Scientist: The target is a DUF3052 domain-containing protein from an Anaerolineae bacterium: MAETTLASKLYLKPGYHAATINAPQSYLPLLGDLPTGTTLADHLNAAPYDFIQLFVHHKADLDTLAPKVMAALKPGGTLWFSYPKKTGAIPTDITRDIGWETVTALGWGGVRQVSIDATWSALQFKPESAVKRKSSQ

The starting minibinder is: QEEEEETEEEAEFRRSSPLYQQLMILIYLAALEVLGEPPSKRLARRAFRRFYRAARNGMSREELYRKILEFMREERRRRQ

Computed backbone of the complex, before any changes:
């Protein structure tokens, strides 16, 4: 089959030490089988992690939890924040462009959006130091 | 004490620095622990200016965090 898996879309790779935080009950079935050798925790007690995905409903939760997940991430690690879609039934004050003030103040920029399902989006962030500079000539 | 505002280009360069990013994470964690909320922009800038030199000069992460926690406790006392 040529279908791209959700894990592949999220850059969850073989051998990763990974965490998903506050995921809805339906999330693990959507991921399916993990890549070979990958472990997936629902907590940050075994930091640092290669991959963290944090599910939040509101900016207030994002503001309190983002610093904690960033502190638990390995240098060069993969970071996703998942938030409800505007078209879904779950209330949110987060959009692709709104709600990210704490994350950007910490020096991270959004680089890629992926749809998880009908309810949730995921937005990948990277440190500004890891983003290639654009020539301004 | 009034200081010149940072340009957007200077802010972006500062935010791309690994030292800045690491120090800001500690500042935000300390504010969350002591104040129960992320720091305001002004408070975060005050804390950054207070601790930037110590961080650059190699103060350990543990000692730096301990000092930032005390800075936030002082701020909490001022608010009361």
């Amino acid at each position: 089959m040529a279908e791209t898996t959700l894990a592949s879309k999220l850059y969850l790779k073989p051998g990763y030490h990974a965490a998903t935080i506050n995921a809805p009950q339906s999330y693990l079935p959507l991921l399916g089988d993990l890549p070979t050798g990958t472990t997936l925790a629902d907590h940050l007690n075994a930091a640092p992690y290669d991959f963290i995905q944090l599910f939040v409903h509101h900016k207030a939760d994002l503001d309190t939890l983002a610093p904690k997940v960033m502190a638990a991430l390995k240098p060069g690690g993969t970071l996703w924040f998942s938030y409800p879609k505007k078209t879904g039934a779950i209330p949110t004050d987060i959009t692709r462009d709104i709600g990210w003030e704490t994350v950007t103040a910490l020096g991270w920029g959004g680089v890629r959006q992926v749809s998880i399902d009908a309810t949730w989006s995921a937005l990948q962030f990277k440190p500004e130091s890891a983003v290639k500079r654009k020539s301004s000539q | 004490q009034e200081e010149e505002e940072e340009t957007e280009e200077e802010a972006e360069f500062r935010r791309s620095s690994p030292l800045y990013q690491q120090l800001m994470i500690l500042i935000y964690l300390a504010a969350l622990e002591v104040l129960g909320e992320p720091p305001s922009k002004r408070l975060a800038r005050r804390a950054f200016r207070r601790f930037y030199r110590a961080a650059r000069n190699g103060m350990s992460r543990e000692e730096l965090y301990r000092k930032i926690l005390e800075f936030m406790r002082e701020e909490r006392r001022r608010r009361q």

All structures and binding effects here are predicted by computation, not measured.

Is binding diminished when the binder carries S16V and M24D?

Colleague: Yes, predicted binding is greatly diminished. Binder S16 sits in a loop against target E128, while M24, on helix 2, only grazes target A105 and L106. The variant has no reliable bound position. A charge near that nonpolar pair may be costly, but the two substitutions can't be judged separately. The starting design remains the parent sequence.

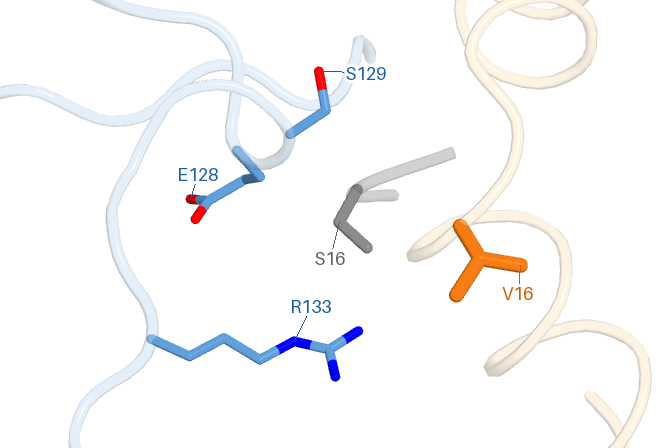
S16V overlaid on the earlier pose, with the old side chain gray, the new one orange and target E128, S129 and R133 blue. Here and below, any dashes link polar atoms that lie close in one sampled model; the text goes by what most predictions agree on, which may be fewer bonds.

Scientist: What does I25L do to the interaction?

Colleague: It tightens the modelled interaction. On helix 2, isoleucine rests against target M70 and A71; leucine keeps both and adds P67 and L106, although binder S16 loses target E128. Branching farther from the backbone probably fits this hydrophobic patch better. I25L joins the parent sequence.

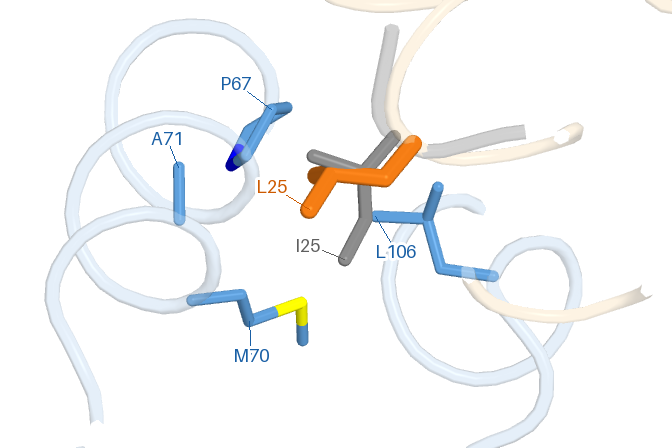
I25L beside target P67, M70, A71 and L106.

Scientist: With Q21R, would the binder hold on more firmly?

Colleague: No, it is expected to hold far less firmly, so Q21 stays. Both side chains reach from helix 2 to target G107 and P127, so the contacts don't explain the loss. Arginine's length or charge may be unwelcome there.

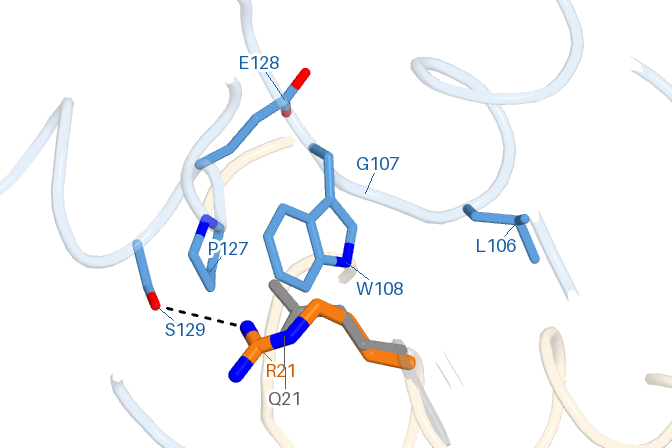
Q21R among target L106, G107, W108, P127, E128 and S129.

Scientist: How would you describe the impact of M24V?

Colleague: Negative, by the prediction, and M24 is kept. Methionine and valine both lean on target L106 in this round. With the contact unchanged, the cause is unclear, though methionine's flexible, unbranched chain may sit more comfortably here.

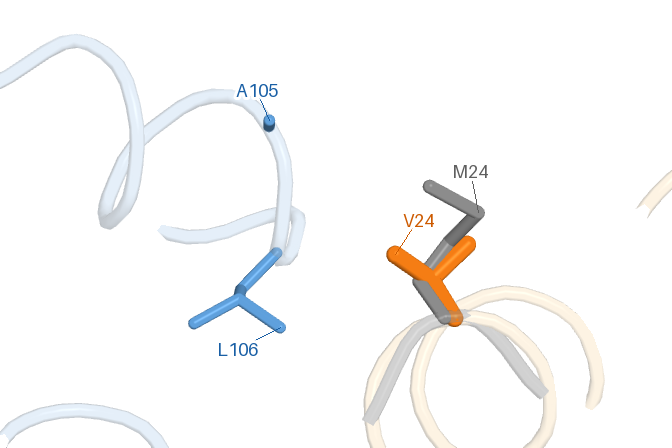
M24V next to target A105 and L106.

Scientist: I wonder whether L25F with L29W makes this a weaker binder.

Colleague: Yes, much weaker in the model, and neither is retained. Binder L25 covers target P67, M70, A71 and L106, and L29, a helical turn along, meets target P67 and K68. With both aromatic rings, no convincing complex forms. They may be too bulky, but either could be responsible.

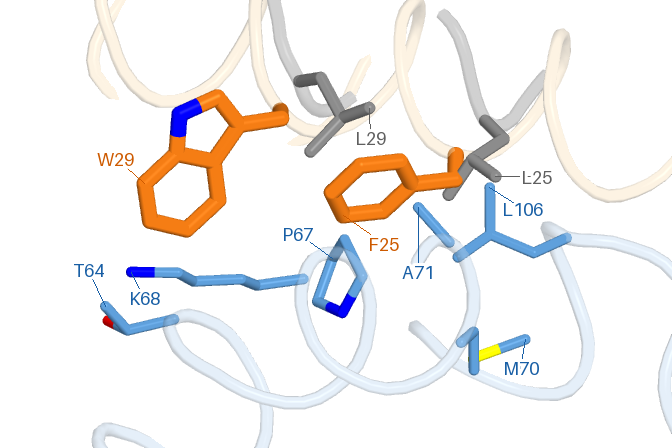
L25F and L29W with target T64, P67, K68, M70, A71 and L106.

Scientist: Is binding diminished in the P38V variant?

Colleague: No, predicted binding is enhanced, and P38V enters the parent sequence. This loop position touches target D63 before and after, while binder Q21 loses target P127 and binder M24 loses its packing against target L106. Those contacts don't account for the gain; perhaps removing proline's backbone constraint lets the loop settle better.

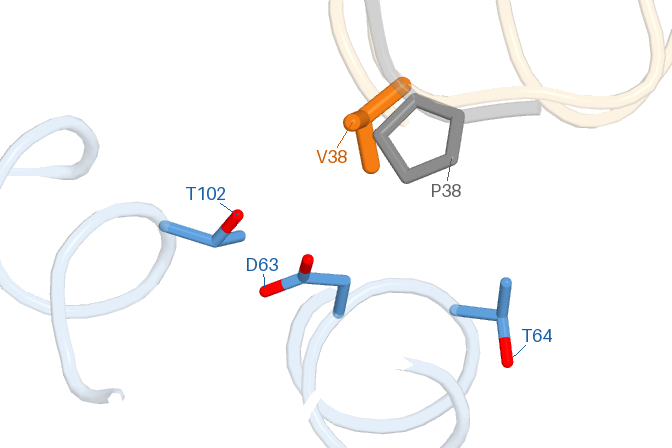
P38V near target D63, T64 and T102.

Scientist: Tell me what E3D and A11K do to the interaction.

Colleague: They tighten it, according to the prediction, and both carry forward. Position 3 is in the binder's opening loop and position 11 is on helix 1. Neither has a lasting target contact before or after, so any effect is presumably indirect, and neither substitution can take the credit alone.

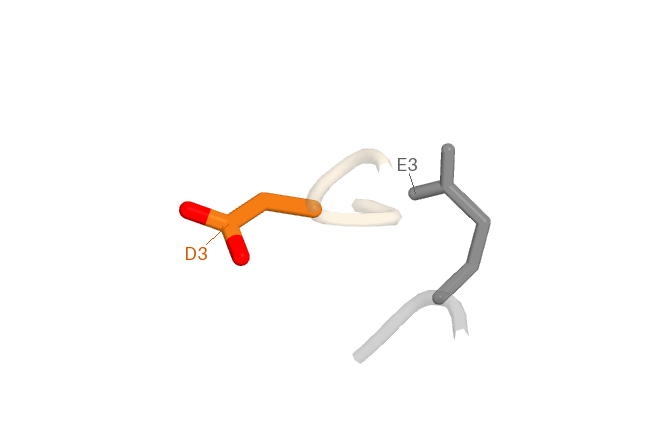
E3D with the old binder overlaid on the new pose and no target residue close enough to draw.

Scientist: Given E5P and E12A, would the binder grip the target more firmly?

Colleague: Yes, the computed grip is firmer, and both join the parent sequence. Position 5, in the opening loop, and position 12, on helix 1, make no consistent target contact in either form. Elsewhere, binder Q21 gains packing against target G107. Proline can stiffen a loop, alanine favors helices, and together they remove two negative charges, but which effect matters is unresolved.

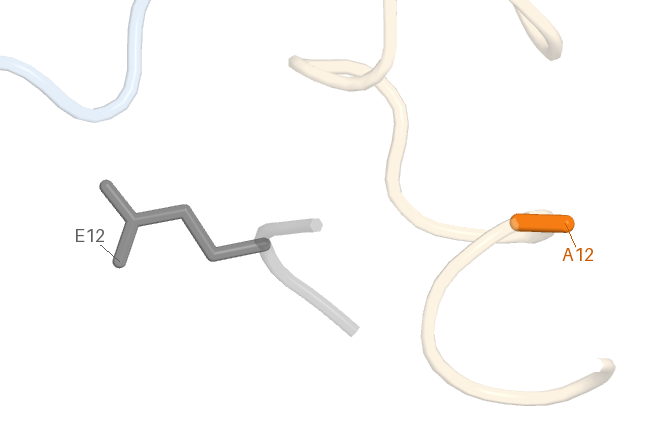
E12A with the old binder overlaid on the new pose and no target residue within drawing range.

Scientist: What is the impact of Y20M together with Q21N?

Colleague: Negative for predicted binding, so both are dropped. On helix 2, Y20 hydrogen-bonds to the backbone of target A105 and rests on L106, while binder Q21 bonds to the backbone of target G107 and E128. Methionine keeps no stable contact, and asparagine only skims target L106, G107 and S129.

Binder R14 picks up the bond to target A105, and binder M24 meets target L106, but binder R15 and S16 lose target G107 and S129, respectively. Methionine's lack of a hydroxyl and asparagine's shorter reach plausibly explain the missing hydrogen bonds, though their shares of the loss are unknown.

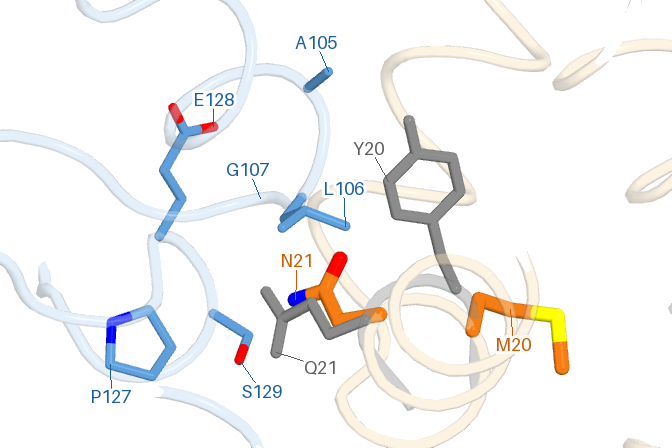
Y20M and Q21N with target A105, L106, G107, P127, E128 and S129.

Scientist: Could you tell me whether R14A with L25R makes a weaker binder?

Colleague: Yes, a far weaker one, as modelled, and the parent sequence stands. Binder R14 is a loop residue with no persistent target contact, whereas L25 sits against target P67, M70 and A71. The variant can't be placed on the target with confidence. A charge on that hydrophobic patch is the likelier cause, but this round doesn't isolate it.

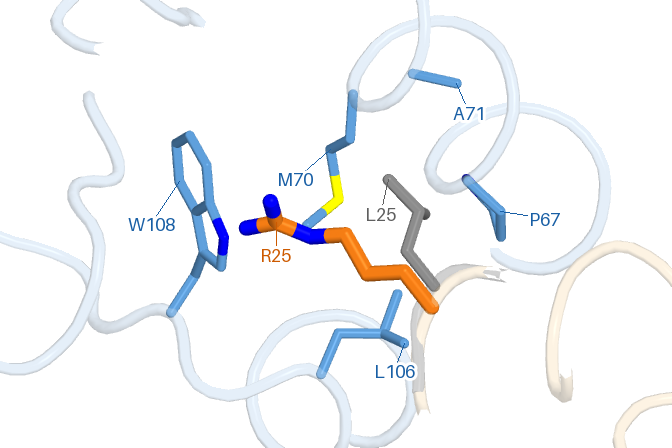
L25R overlaid on the earlier pose, with target P67, M70, A71, L106 and W108.

Scientist: Is binding diminished with L25A and V38I?

Colleague: Yes, it is predicted to be diminished, and neither is kept. Alanine still reaches target M70 and A71 but loses P67, while isoleucine keeps target D63 and adds T102. Binder Y20 trades its hydrogen bond to target A105 for contact with G107, and binder Q21 gains target W108 and P127. Binder R15 and S16 let go of target G107 and S129. Alanine may underfill the patch and let the binder shift, although V38I could contribute too.

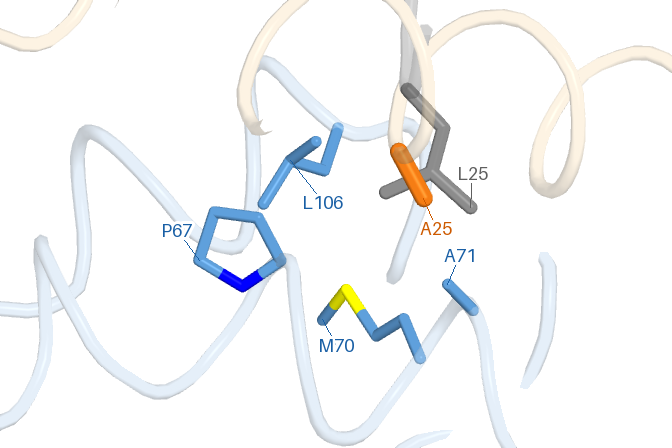
L25A facing target P67, M70, A71 and L106.

Scientist: Say what S16T does to the interaction.

Colleague: It loosens the computed interaction, so S16 remains. Serine nestles against target E128, S129 and A130; threonine only brushes S129, and binder R15 loses target G107. The added methyl group may keep the two loops from approaching closely.

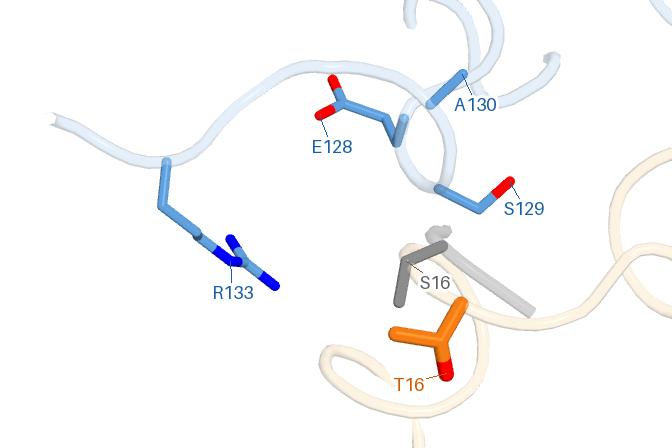
S16T beside target E128, S129, A130 and R133.

Scientist: Would L32E give the binder a firmer hold?

Colleague: No, the expected hold is less firm, and L32 stays. From helix 2, leucine lies against target T64 and P67, whereas glutamate makes only glancing contact with target T64 and K68. Any attraction to that lysine apparently fails to repay the lost nonpolar packing.

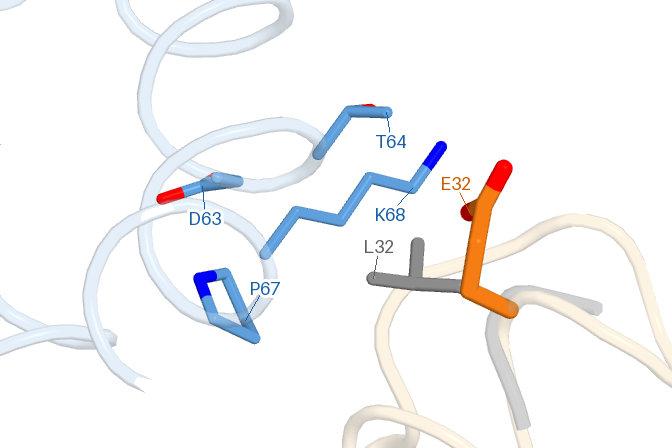
L32E near target D63, T64, P67 and K68.

Scientist: How would you describe the effect of S16I?

Colleague: Negative, in the model, so it isn't adopted. Serine's contacts with target E128, S129 and A130 shrink to a light touch on S129, and binder R15 again loses target G107. Polar threonine and nonpolar isoleucine behave alike, which suggests the trouble is size or branching.

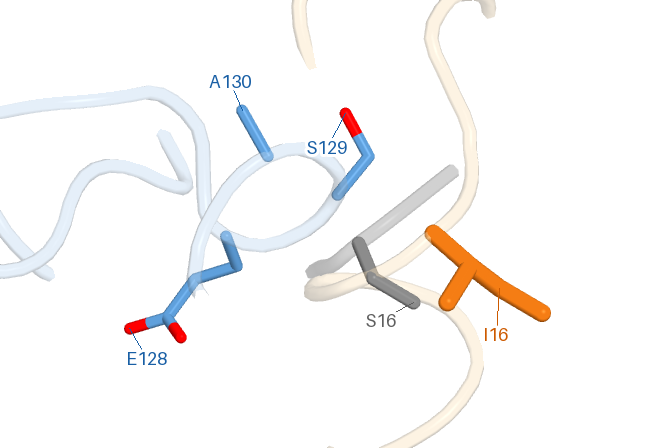
S16I alongside target E128, S129 and A130.

Scientist: I'm wondering if L25W makes this a weaker binder.

Colleague: Yes, it is predicted to be much weaker, and L25 is retained. Leucine fits against target P67, M70 and A71, but tryptophan yields no dependable binding arrangement. As a lone substitution, it supports the idea that this patch has limited room, even for a hydrophobic side chain.

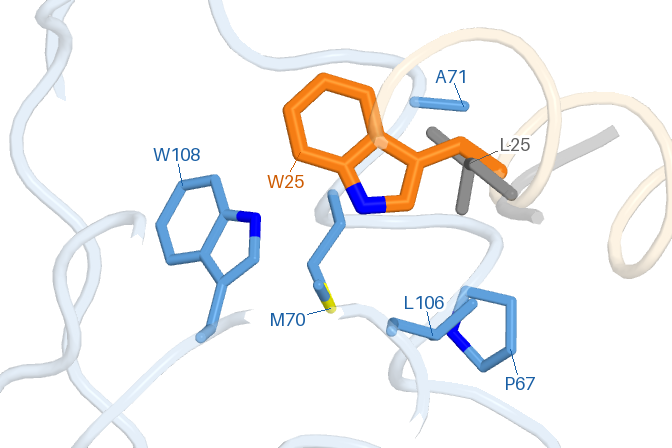
L25W with target P67, M70, A71, L106 and W108.

Scientist: Is binding diminished in the M24F variant?

Colleague: Yes, modelled binding falls sharply, so M24 stays. Both residues only graze target A105 and L106, yet binder Y20 loses its hydrogen bond to target A105, and binder R15 loses target G107. The rigid ring may disturb its neighbors where methionine can adapt.

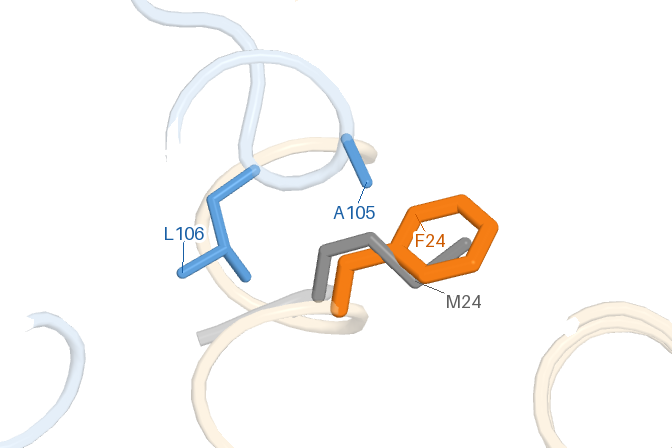
M24F next to target A105 and L106.

Scientist: Which design comes out best overall?

Colleague: The one carrying E3D, E5P, A11K, E12A, I25L and P38V. It is predicted to bind far better than the start, with a confidently modelled interface: QEDEPETEEEKAFRRSSPLYQQLMLLIYLAALEVLGEVPSKRLARRAFRRFYRAARNGMSREELYRKILEFMREERRRRQ

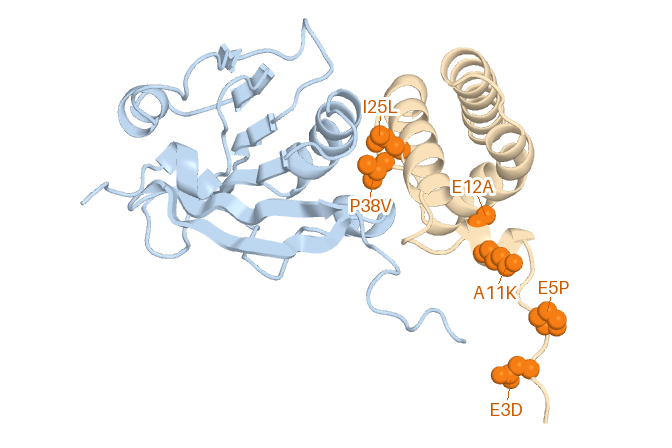
The final complex, with the target pale blue, the binder pale orange and side chains that differ from the start as orange spheres.

Scientist: So what does this target want from a binder?

Colleague: The predictions favor a hydrophobic face on helix 2, where binder L25, Y28, L29 and L32 surround target P67 and reach T64, K68, M70, A71, T102 and L106. Leucine is the best of the residues tried at binder position 25; Y28 is never varied. Beside that face, they favor binder Y20 and Q21, whose side chains hydrogen-bond to the target backbone at A105, G107 and E128.

They also prefer a small serine at binder position 16, next to R15 against the target's loops, a flexible methionine at 24 and valine over proline at 38. The paired substitutions near the binder's N-terminus help without steady contact. What the predictions disfavor in the binder is branching at 16, arginine at 21, valine or phenylalanine at 24, a large ring at 25 and charge on the hydrophobic face.